The starting design is a nanobody (VHH) that sits against a mostly helical face of its target, a RelE/ParE family toxin from a Sphingobacteriaceae type II toxin-antitoxin system.

Target: MGFEVFFSSTFKRELKRIAKKHRQILKDINQLIDDLAEDPALGTDLGQNVYKIRLAISGTSKGKSGGARVITYIRFTNESVVLRKYT

Starting binder: QVQLQESGGGLVQPGGSLRLSCAASGRNINTASLGWFRQAPGKGREFVASIHWLIALTDYTDSVKGRFTISRDNAKNTMYLQMNNLKPEDTATYYCARGGSYSTDLRPSNVSHWGQGTQVTVSS

The predicted pose of the binder on its target:
Amino acid sequence: MGFEVFFSSTFKRELKRIAKKHRQILKDINQLIDDLAEDPALGTDLGQNVYKIRLAISGTSKGKSGGARVITYIRFTNESVVLRKYT
Amino acid sequence: QVQLQESGGGLVQPGGSLRLSCAASGRNINTASLGWFRQAPGKGREFVASIHWLIALTDYTDSVKGRFTISRDNAKNTMYLQMNNLKPEDTATYYCARGGSYSTDLRPSNVSHWGQGTQVTVSS
């Protein structure tokens, strides 16, 4: 019993922008999809079924915290979540 | 029961254009990256272009950059390759290819399904 993961147009657009510079994020997103399909409450609960989760971008670094992105998502139903990008 | 069917190949003069189509059917097609490979006589299959399943990020082999454009229409389960400014060295059988679920890069070794191929011949 897993959850179906959906993606907003905003999320797709932002992911594409990041992936043009850091293609490795696509592997990180694949892992996130699997994790959320198993446990959609994995992130920090912000109320009203809104959650946030911090995603490290593989291969970035240099002592910056700029290698991580905060993703907000909404638990849309008992069977699905929708990924949104939070800026 | 994944099926891939190419169309749109043919004979064209140098400098001409063709548009290839790949009709895809089967389960989970919208979570698979799609692409085109080609094979000239006596050579192996080489990567031409791919398009990512989620974000539609494209990739091209160097010899076709600026001339070929890959796109997909998920509502029609169809992928396209617009080929402009065709050259004799583009002559080959073109194959539609599907990667595994959530695939990011396509190589011959990780293609899960191939189409039957469509011939493109560029000659004067």
């Amino acid at each position: 019993m897993g959850f179906e993961v959906f993606f907003s147009s905003t999320f797709k657009r932002e992911l594409k922008r990041i992936a043009k510079k850091h293609r490795q994020i696509l592997k990180d997103i694949n892992q996130l999809i699997d994790d959320l399909a198993e446990d959609p409450a994995l992130g920090t609960d912000l109320g009203q079924n809104v959650y946030k989760i911090r995603l490290a971008i593989s291969g970035t670094s240099k002592g910056k915290s700029g290698g991580a992105r905060v993703i907000t998502y909404i638990r849309f139903t008992n069977e699905s979540v929708v990924l949104r990008k939070y800026t | 029961q994944v099926q891939l069917q190419e169309s749109g190949g043919g004979l064209v003069q140098p400098g001409g254009s063709l548009r290839l189509s790949c009709a895809a059917s089967g389960r989970n097609i919208n979570t698979a990256s799609l692409g085109w490979f080609r094979q000239a006589p006596g050579k192996g299959r080489e990567f031409v272009a791919s398009i990512h399943w989620l974000i539609a990020l494209t990739d091209y082999t160097d010899s076709v950059k600026g001339r070929f454009t890959i796109s997909r229409d998920n509502a029609k389960n169809t992928m396209y390759l617009q080929m402009n400014n065709l050259k004799p060295e583009d002559t080959a059988t073109y194959y539609c290819a599907r990667g595994g679920s959530y695939s990011t890069d396509l190589r011959p070794s990780n293609v899960s399904h191939w189409g039957q191929g469509t011939q493109v011949t560029v000659s004067s």

Numbering is sequential along each chain, not by an antibody scheme. In the binder's CDR2, His52, Trp53, Leu54, Ile55 and Leu57 together cover target Phe7, Lys12, Leu15, Lys16, Arg23, Leu26 and Ile33. In CDR3, Tyr102 makes a backbone hydrogen bond to target Asn30, Thr104 rests on target Leu26, and Asp105 pairs with target Arg23.

Every structure here is computed, and every binding outcome is inferred without measurement. Each variant is built on and compared with the template, the best design so far.

## Variant 1

Might the p.Ile55Phe/p.Thr104Ile variant be expected to bind the target more poorly?

Result: Yes, far poorer binding is expected. Binder Ile55 nestles among target Lys12, Leu15, Lys16 and Leu26, and Thr104 also touches that leucine. The variant cannot be placed reliably. A rigid ring may crowd the Ile55 site, but neither replacement is isolated here.

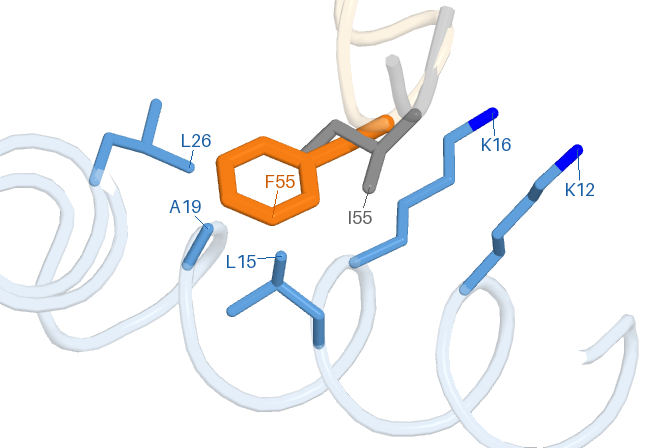
The p.Ile55Phe replacement is overlaid on the template's pose, old side chain gray and new orange, with target Lys12, Leu15, Lys16 and Leu26 blue. The close-ups each come from a single predicted structure, whose polar contacts are dashed; a bond that most other predictions lack is treated as absent in the text.

## Variant 2

Can you assess whether p.Leu54Gln/p.Ile55Asp makes a better or a worse binder?

Result: A far worse binder is predicted. Binder Leu54 lies against target Phe7 and Lys12, beside Ile55. With both made polar, no dependable pose emerges, plausibly because burying an amide and a charge is costly.

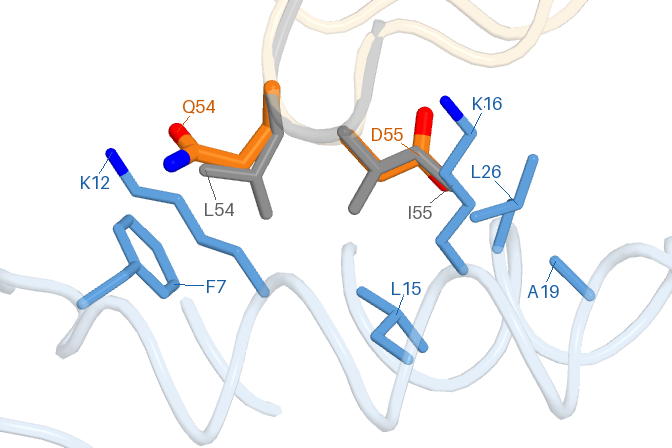
The p.Leu54Gln/p.Ile55Asp pair is overlaid on the template's pose near target Phe7, Lys12 and Leu15.

## Variant 3

Should I prioritize p.Ile55Asp/p.Leu57Asp when choosing which binders to make?

Result: No; predicted binding falls steeply. Binder Ile55 and Leu57 lean on target lysines and Arg23 respectively, yet the acidic variant finds no convincing position. These basic residues may serve mainly as packing surfaces, through their hydrocarbon stems.

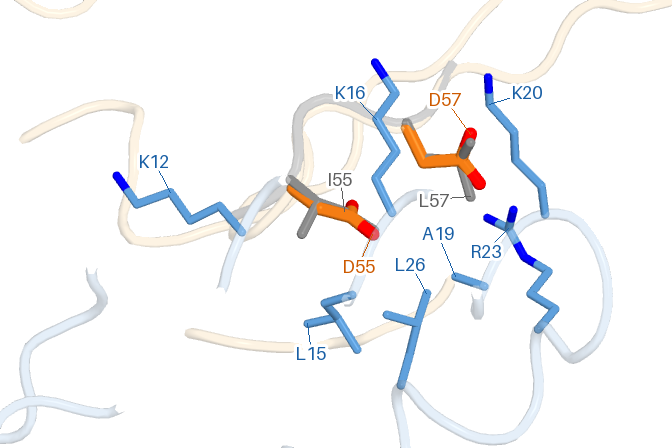
The p.Ile55Asp/p.Leu57Asp pair is overlaid on the template's pose near target Lys12, Lys16 and Arg23.

## Variant 4

Might p.Ser101Arg be expected to weaken binding?

Result: No; this variant should bind better, and becomes the template. Neither serine nor arginine touches the target consistently here, so contacts leave the gain unexplained.

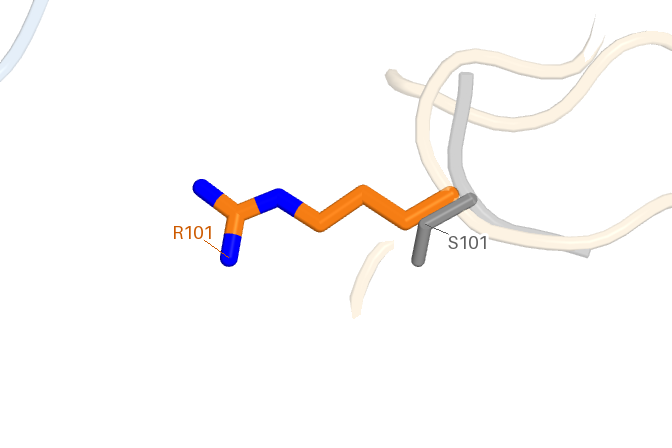
The p.Ser101Arg replacement appears with no target residue close enough to draw.

## Variant 5

Does p.Ser33Phe/p.His52Phe make a better or a worse binder?

Result: A better one, by prediction, and both replacements carry forward. Binder Phe33 reaches target Leu26, where serine has no steady contact, and Phe52 keeps histidine's contact with that leucine. Two rings may enclose it better, though their contributions cannot be separated.

The pose also shifts. Target Phe7 exchanges binder Trp53 for binder Asn30, while target Asn30 trades its backbone hydrogen bond with binder Tyr102 for bonds with binder Thr31. Tyr102 also leaves target Ile33.

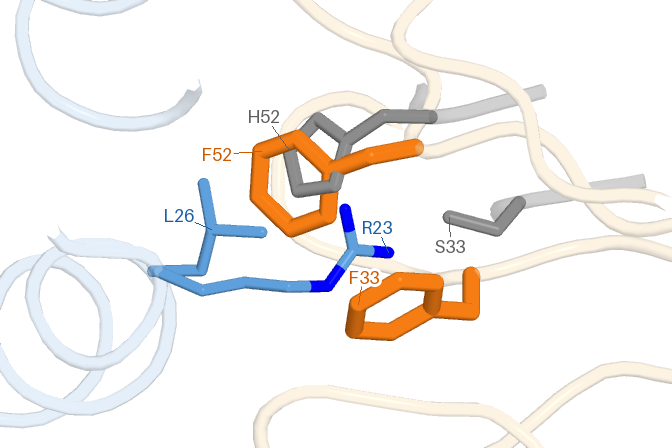
The p.Ser33Phe/p.His52Phe pair appears beside target Arg23 and Leu26.

## Variant 6

Should I prioritize p.Tyr102Asp?

Result: No particular reason; predicted binding is about unchanged. Binder Tyr102 now lies against target Asn30 and Gln31 and hydrogen-bonds to Asp34, whereas aspartate only grazes target Lys27 and Asn30. New contacts elsewhere, including a backbone hydrogen bond from binder Ala56 to target Lys16, may compensate.

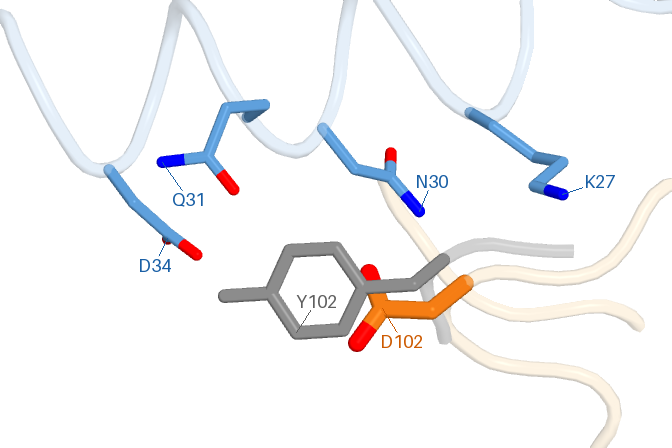
The p.Tyr102Asp replacement appears with target Lys27, Asn30, Gln31 and Asp34.

## Variant 7

Might the p.Thr104Ile variant bind more poorly?

Result: No; similar binding is expected. Isoleucine preserves threonine's backbone hydrogen bond to target Arg23 and its packing against Arg23 and Gln24, adding Lys27. This tolerance points toward Phe55 as the problem in variant 1, although the pose has since changed.

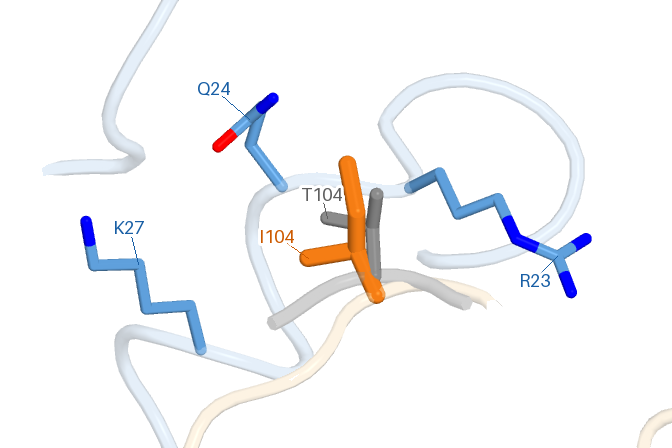
The p.Thr104Ile replacement appears with target Arg23, Gln24 and Lys27.

## Variant 8

Would you judge the p.Asn30Glu/p.Arg101Pro variant a better or a worse binder?

Result: Neither; it is predicted to stay comparable. Binder Glu30 keeps asparagine's contact with target Phe7. Binder Arg101 by now hydrogen-bonds to target Asn30 and forms a salt bridge with Asp34, and proline loses both. The contacts do not explain why this is tolerated.

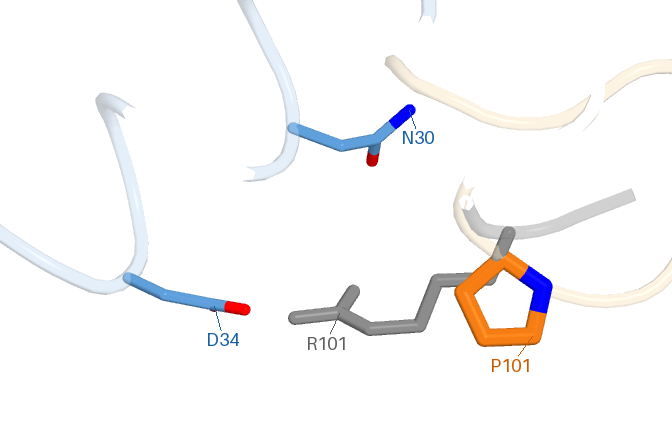
The p.Arg101Pro replacement appears with target Asn30 and Asp34.

## Variant 9

Does p.Asn30Ser deserve priority?

Result: Yes; predicted binding rises, and this becomes the template. Binder Asn30 touches target Phe7, while serine has no lasting contact. Withdrawing a polar amide from an aromatic surface might help, but contacts alone do not establish why.

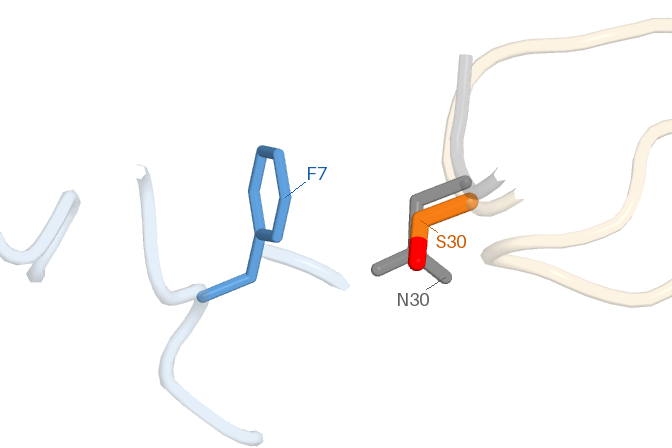
The p.Asn30Ser replacement appears beside target Phe7.

## Variant 10

Might p.Phe52His/p.Tyr102Asp be expected to weaken binding?

Result: Yes, poorer binding is expected. Binder His52 still meets target Leu26, but Asp102 exchanges tyrosine's contacts with target Asn30 and Asp34 for Lys27. Binder Thr31 also releases target Phe7 and Asn30. Since Asp102 is tolerated in variant 6, histidine may be responsible, though the templates differ.

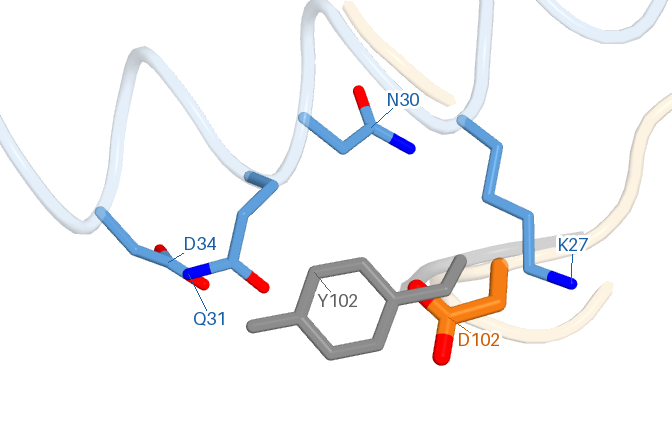
The p.Tyr102Asp replacement is shown near target Lys27, Asn30 and Asp34.

## Variant 11

Does p.Tyr102Ser turn this into a better or a worse binder?

Result: A worse binder is predicted. Serine merely brushes target Lys27, giving up tyrosine's packing against target Asn30 and hydrogen bond to Asp34. Those contacts probably matter in this template, although the earlier one tolerates aspartate.

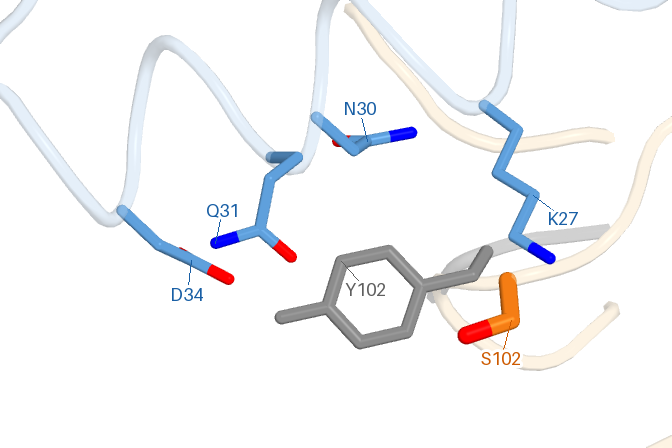
The p.Tyr102Ser replacement appears with target Lys27, Asn30 and Asp34.

## Variant 12

Should I prioritize making the p.Arg101Ser variant?

Result: No; computed binding falls. Binder Arg101 hydrogen-bonds to target Asn30 and pairs with Asp34, while serine only skims that asparagine. Lost reach and charge may contribute, but cannot be the whole explanation, given the tolerated proline in variant 8.

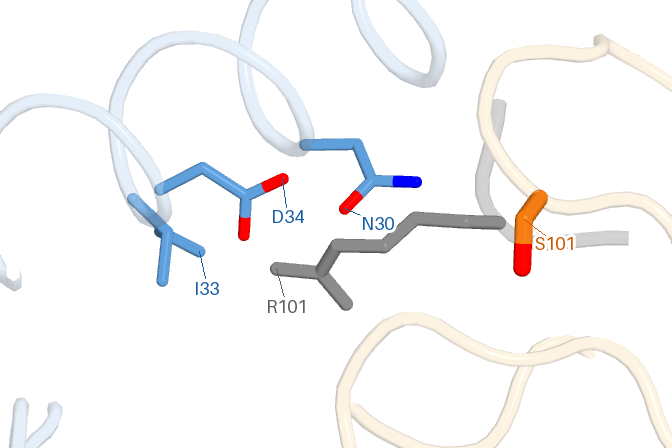
The p.Arg101Ser replacement appears with target Asn30, Ile33 and Asp34.

## Variant 13

Might the p.Tyr102Gly variant bind more poorly?

Result: Yes, weaker binding is expected. Glycine scarcely reaches target Lys27 and Asn30, and tyrosine's hydrogen bond to target Asp34 disappears. As with serine, this template seems to miss the long aromatic side chain; glycine may also loosen the loop.

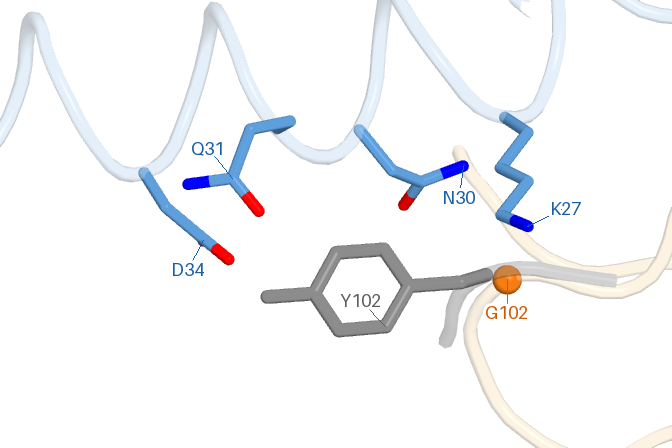
The p.Tyr102Gly replacement appears with target Lys27, Asn30 and Asp34.

## Variant 14

Can you assess whether p.Ser30Lys makes a better or a worse binder?

Result: Neither; modelled binding stays comparable. Binder Ser30 has no stable contact, and lysine only brushes target Phe7, suggesting room for a flexible side chain at the interface's edge.

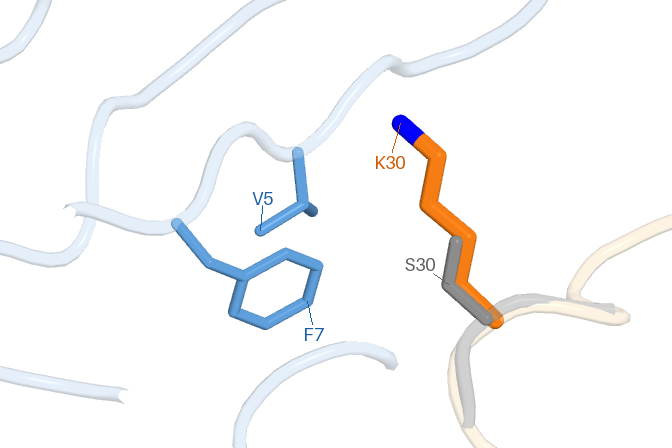
The p.Ser30Lys replacement appears beside target Val5 and Phe7.

## Variant 15

Should I prioritize p.Phe33Tyr/p.Tyr102Lys?

Result: No; predicted binding drops. Binder Tyr33 keeps phenylalanine's contact with target Leu26 but hydrogen-bonds to Arg23 instead of packing against it. Binder Lys102 loses tyrosine's packing against target Asn30, while bonding to Gln31 and forming a salt bridge with Asp34. The polar links may not repay the lost packing, and either replacement could be responsible.

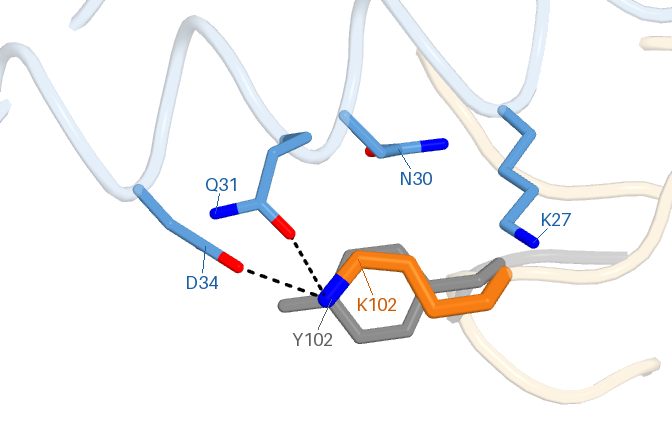
The p.Tyr102Lys replacement appears with target Asn30, Gln31 and Asp34.

## Variant 16

Might p.Leu57Glu be expected to weaken binding?

Result: Yes, poorer binding is expected. Binder Leu57 rests on target Arg23, whereas glutamate hardly engages target Lys16, Lys20 or Arg23. Binder Asp59 also loses its salt bridge to Arg23, and binder Ile55 its backbone hydrogen bond to Lys16. As in variant 3, nonpolar packing appears more useful here than opposite charge.

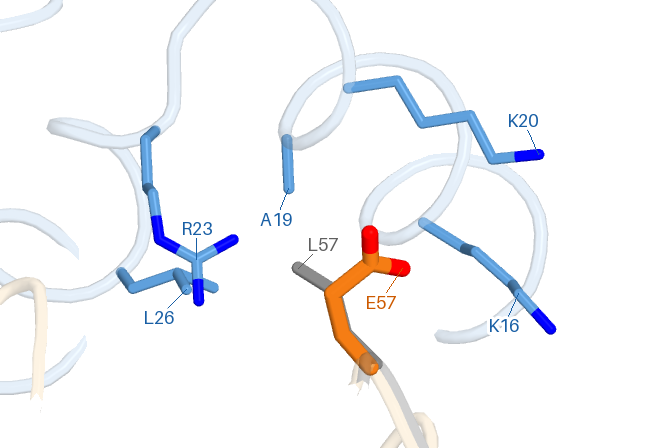
The p.Leu57Glu replacement appears with target Lys16, Lys20 and Arg23.

## What the target wants

The best design is variant 9, carrying p.Asn30Ser/p.Ser33Phe/p.His52Phe/p.Ser101Arg. It is predicted to bind far better than the start, with moderate confidence in its interface.

Final binder: QVQLQESGGGLVQPGGSLRLSCAASGRNISTAFLGWFRQAPGKGREFVASIFWLIALTDYTDSVKGRFTISRDNAKNTMYLQMNNLKPEDTATYYCARGGRYSTDLRPSNVSHWGQGTQVTVSS

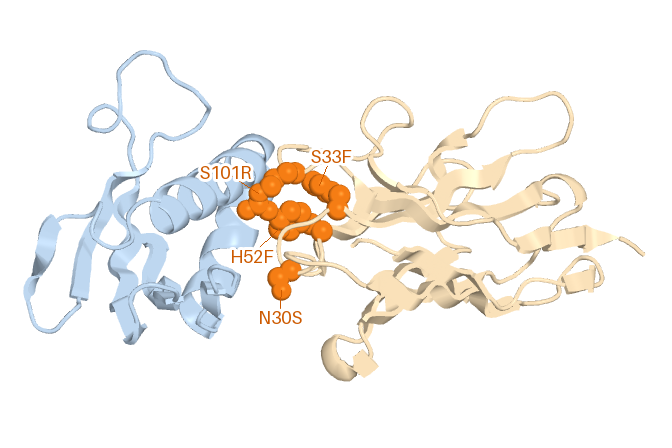
The final complex shows the target pale blue, the binder pale orange and the replaced side chains as orange spheres.

The predictions favor a nonpolar core: binder Phe33 and Phe52 around target Leu26, with aliphatic Leu54, Ile55 and Leu57 against target Phe7, Leu15 and nearby basic side chains. Of these binder positions, only 57 is tested alone.

Around that core, they favor long hydrogen-bonding side chains, binder Arg101 and Tyr102, facing target Asn30 and Asp34. Binder Thr31 also bonds to target Asn30, while binder Asp59 and Thr104 hold target Arg23. Binder position 104 accepts isoleucine, and position 30 suits serine or lysine.

The predictions argue against acids in the aliphatic CDR2 patch, however basic its surroundings, and against serine at 101 or serine or glycine at 102. More tentatively, they disfavor a ring at 55 and more polar rings at 33 and 52.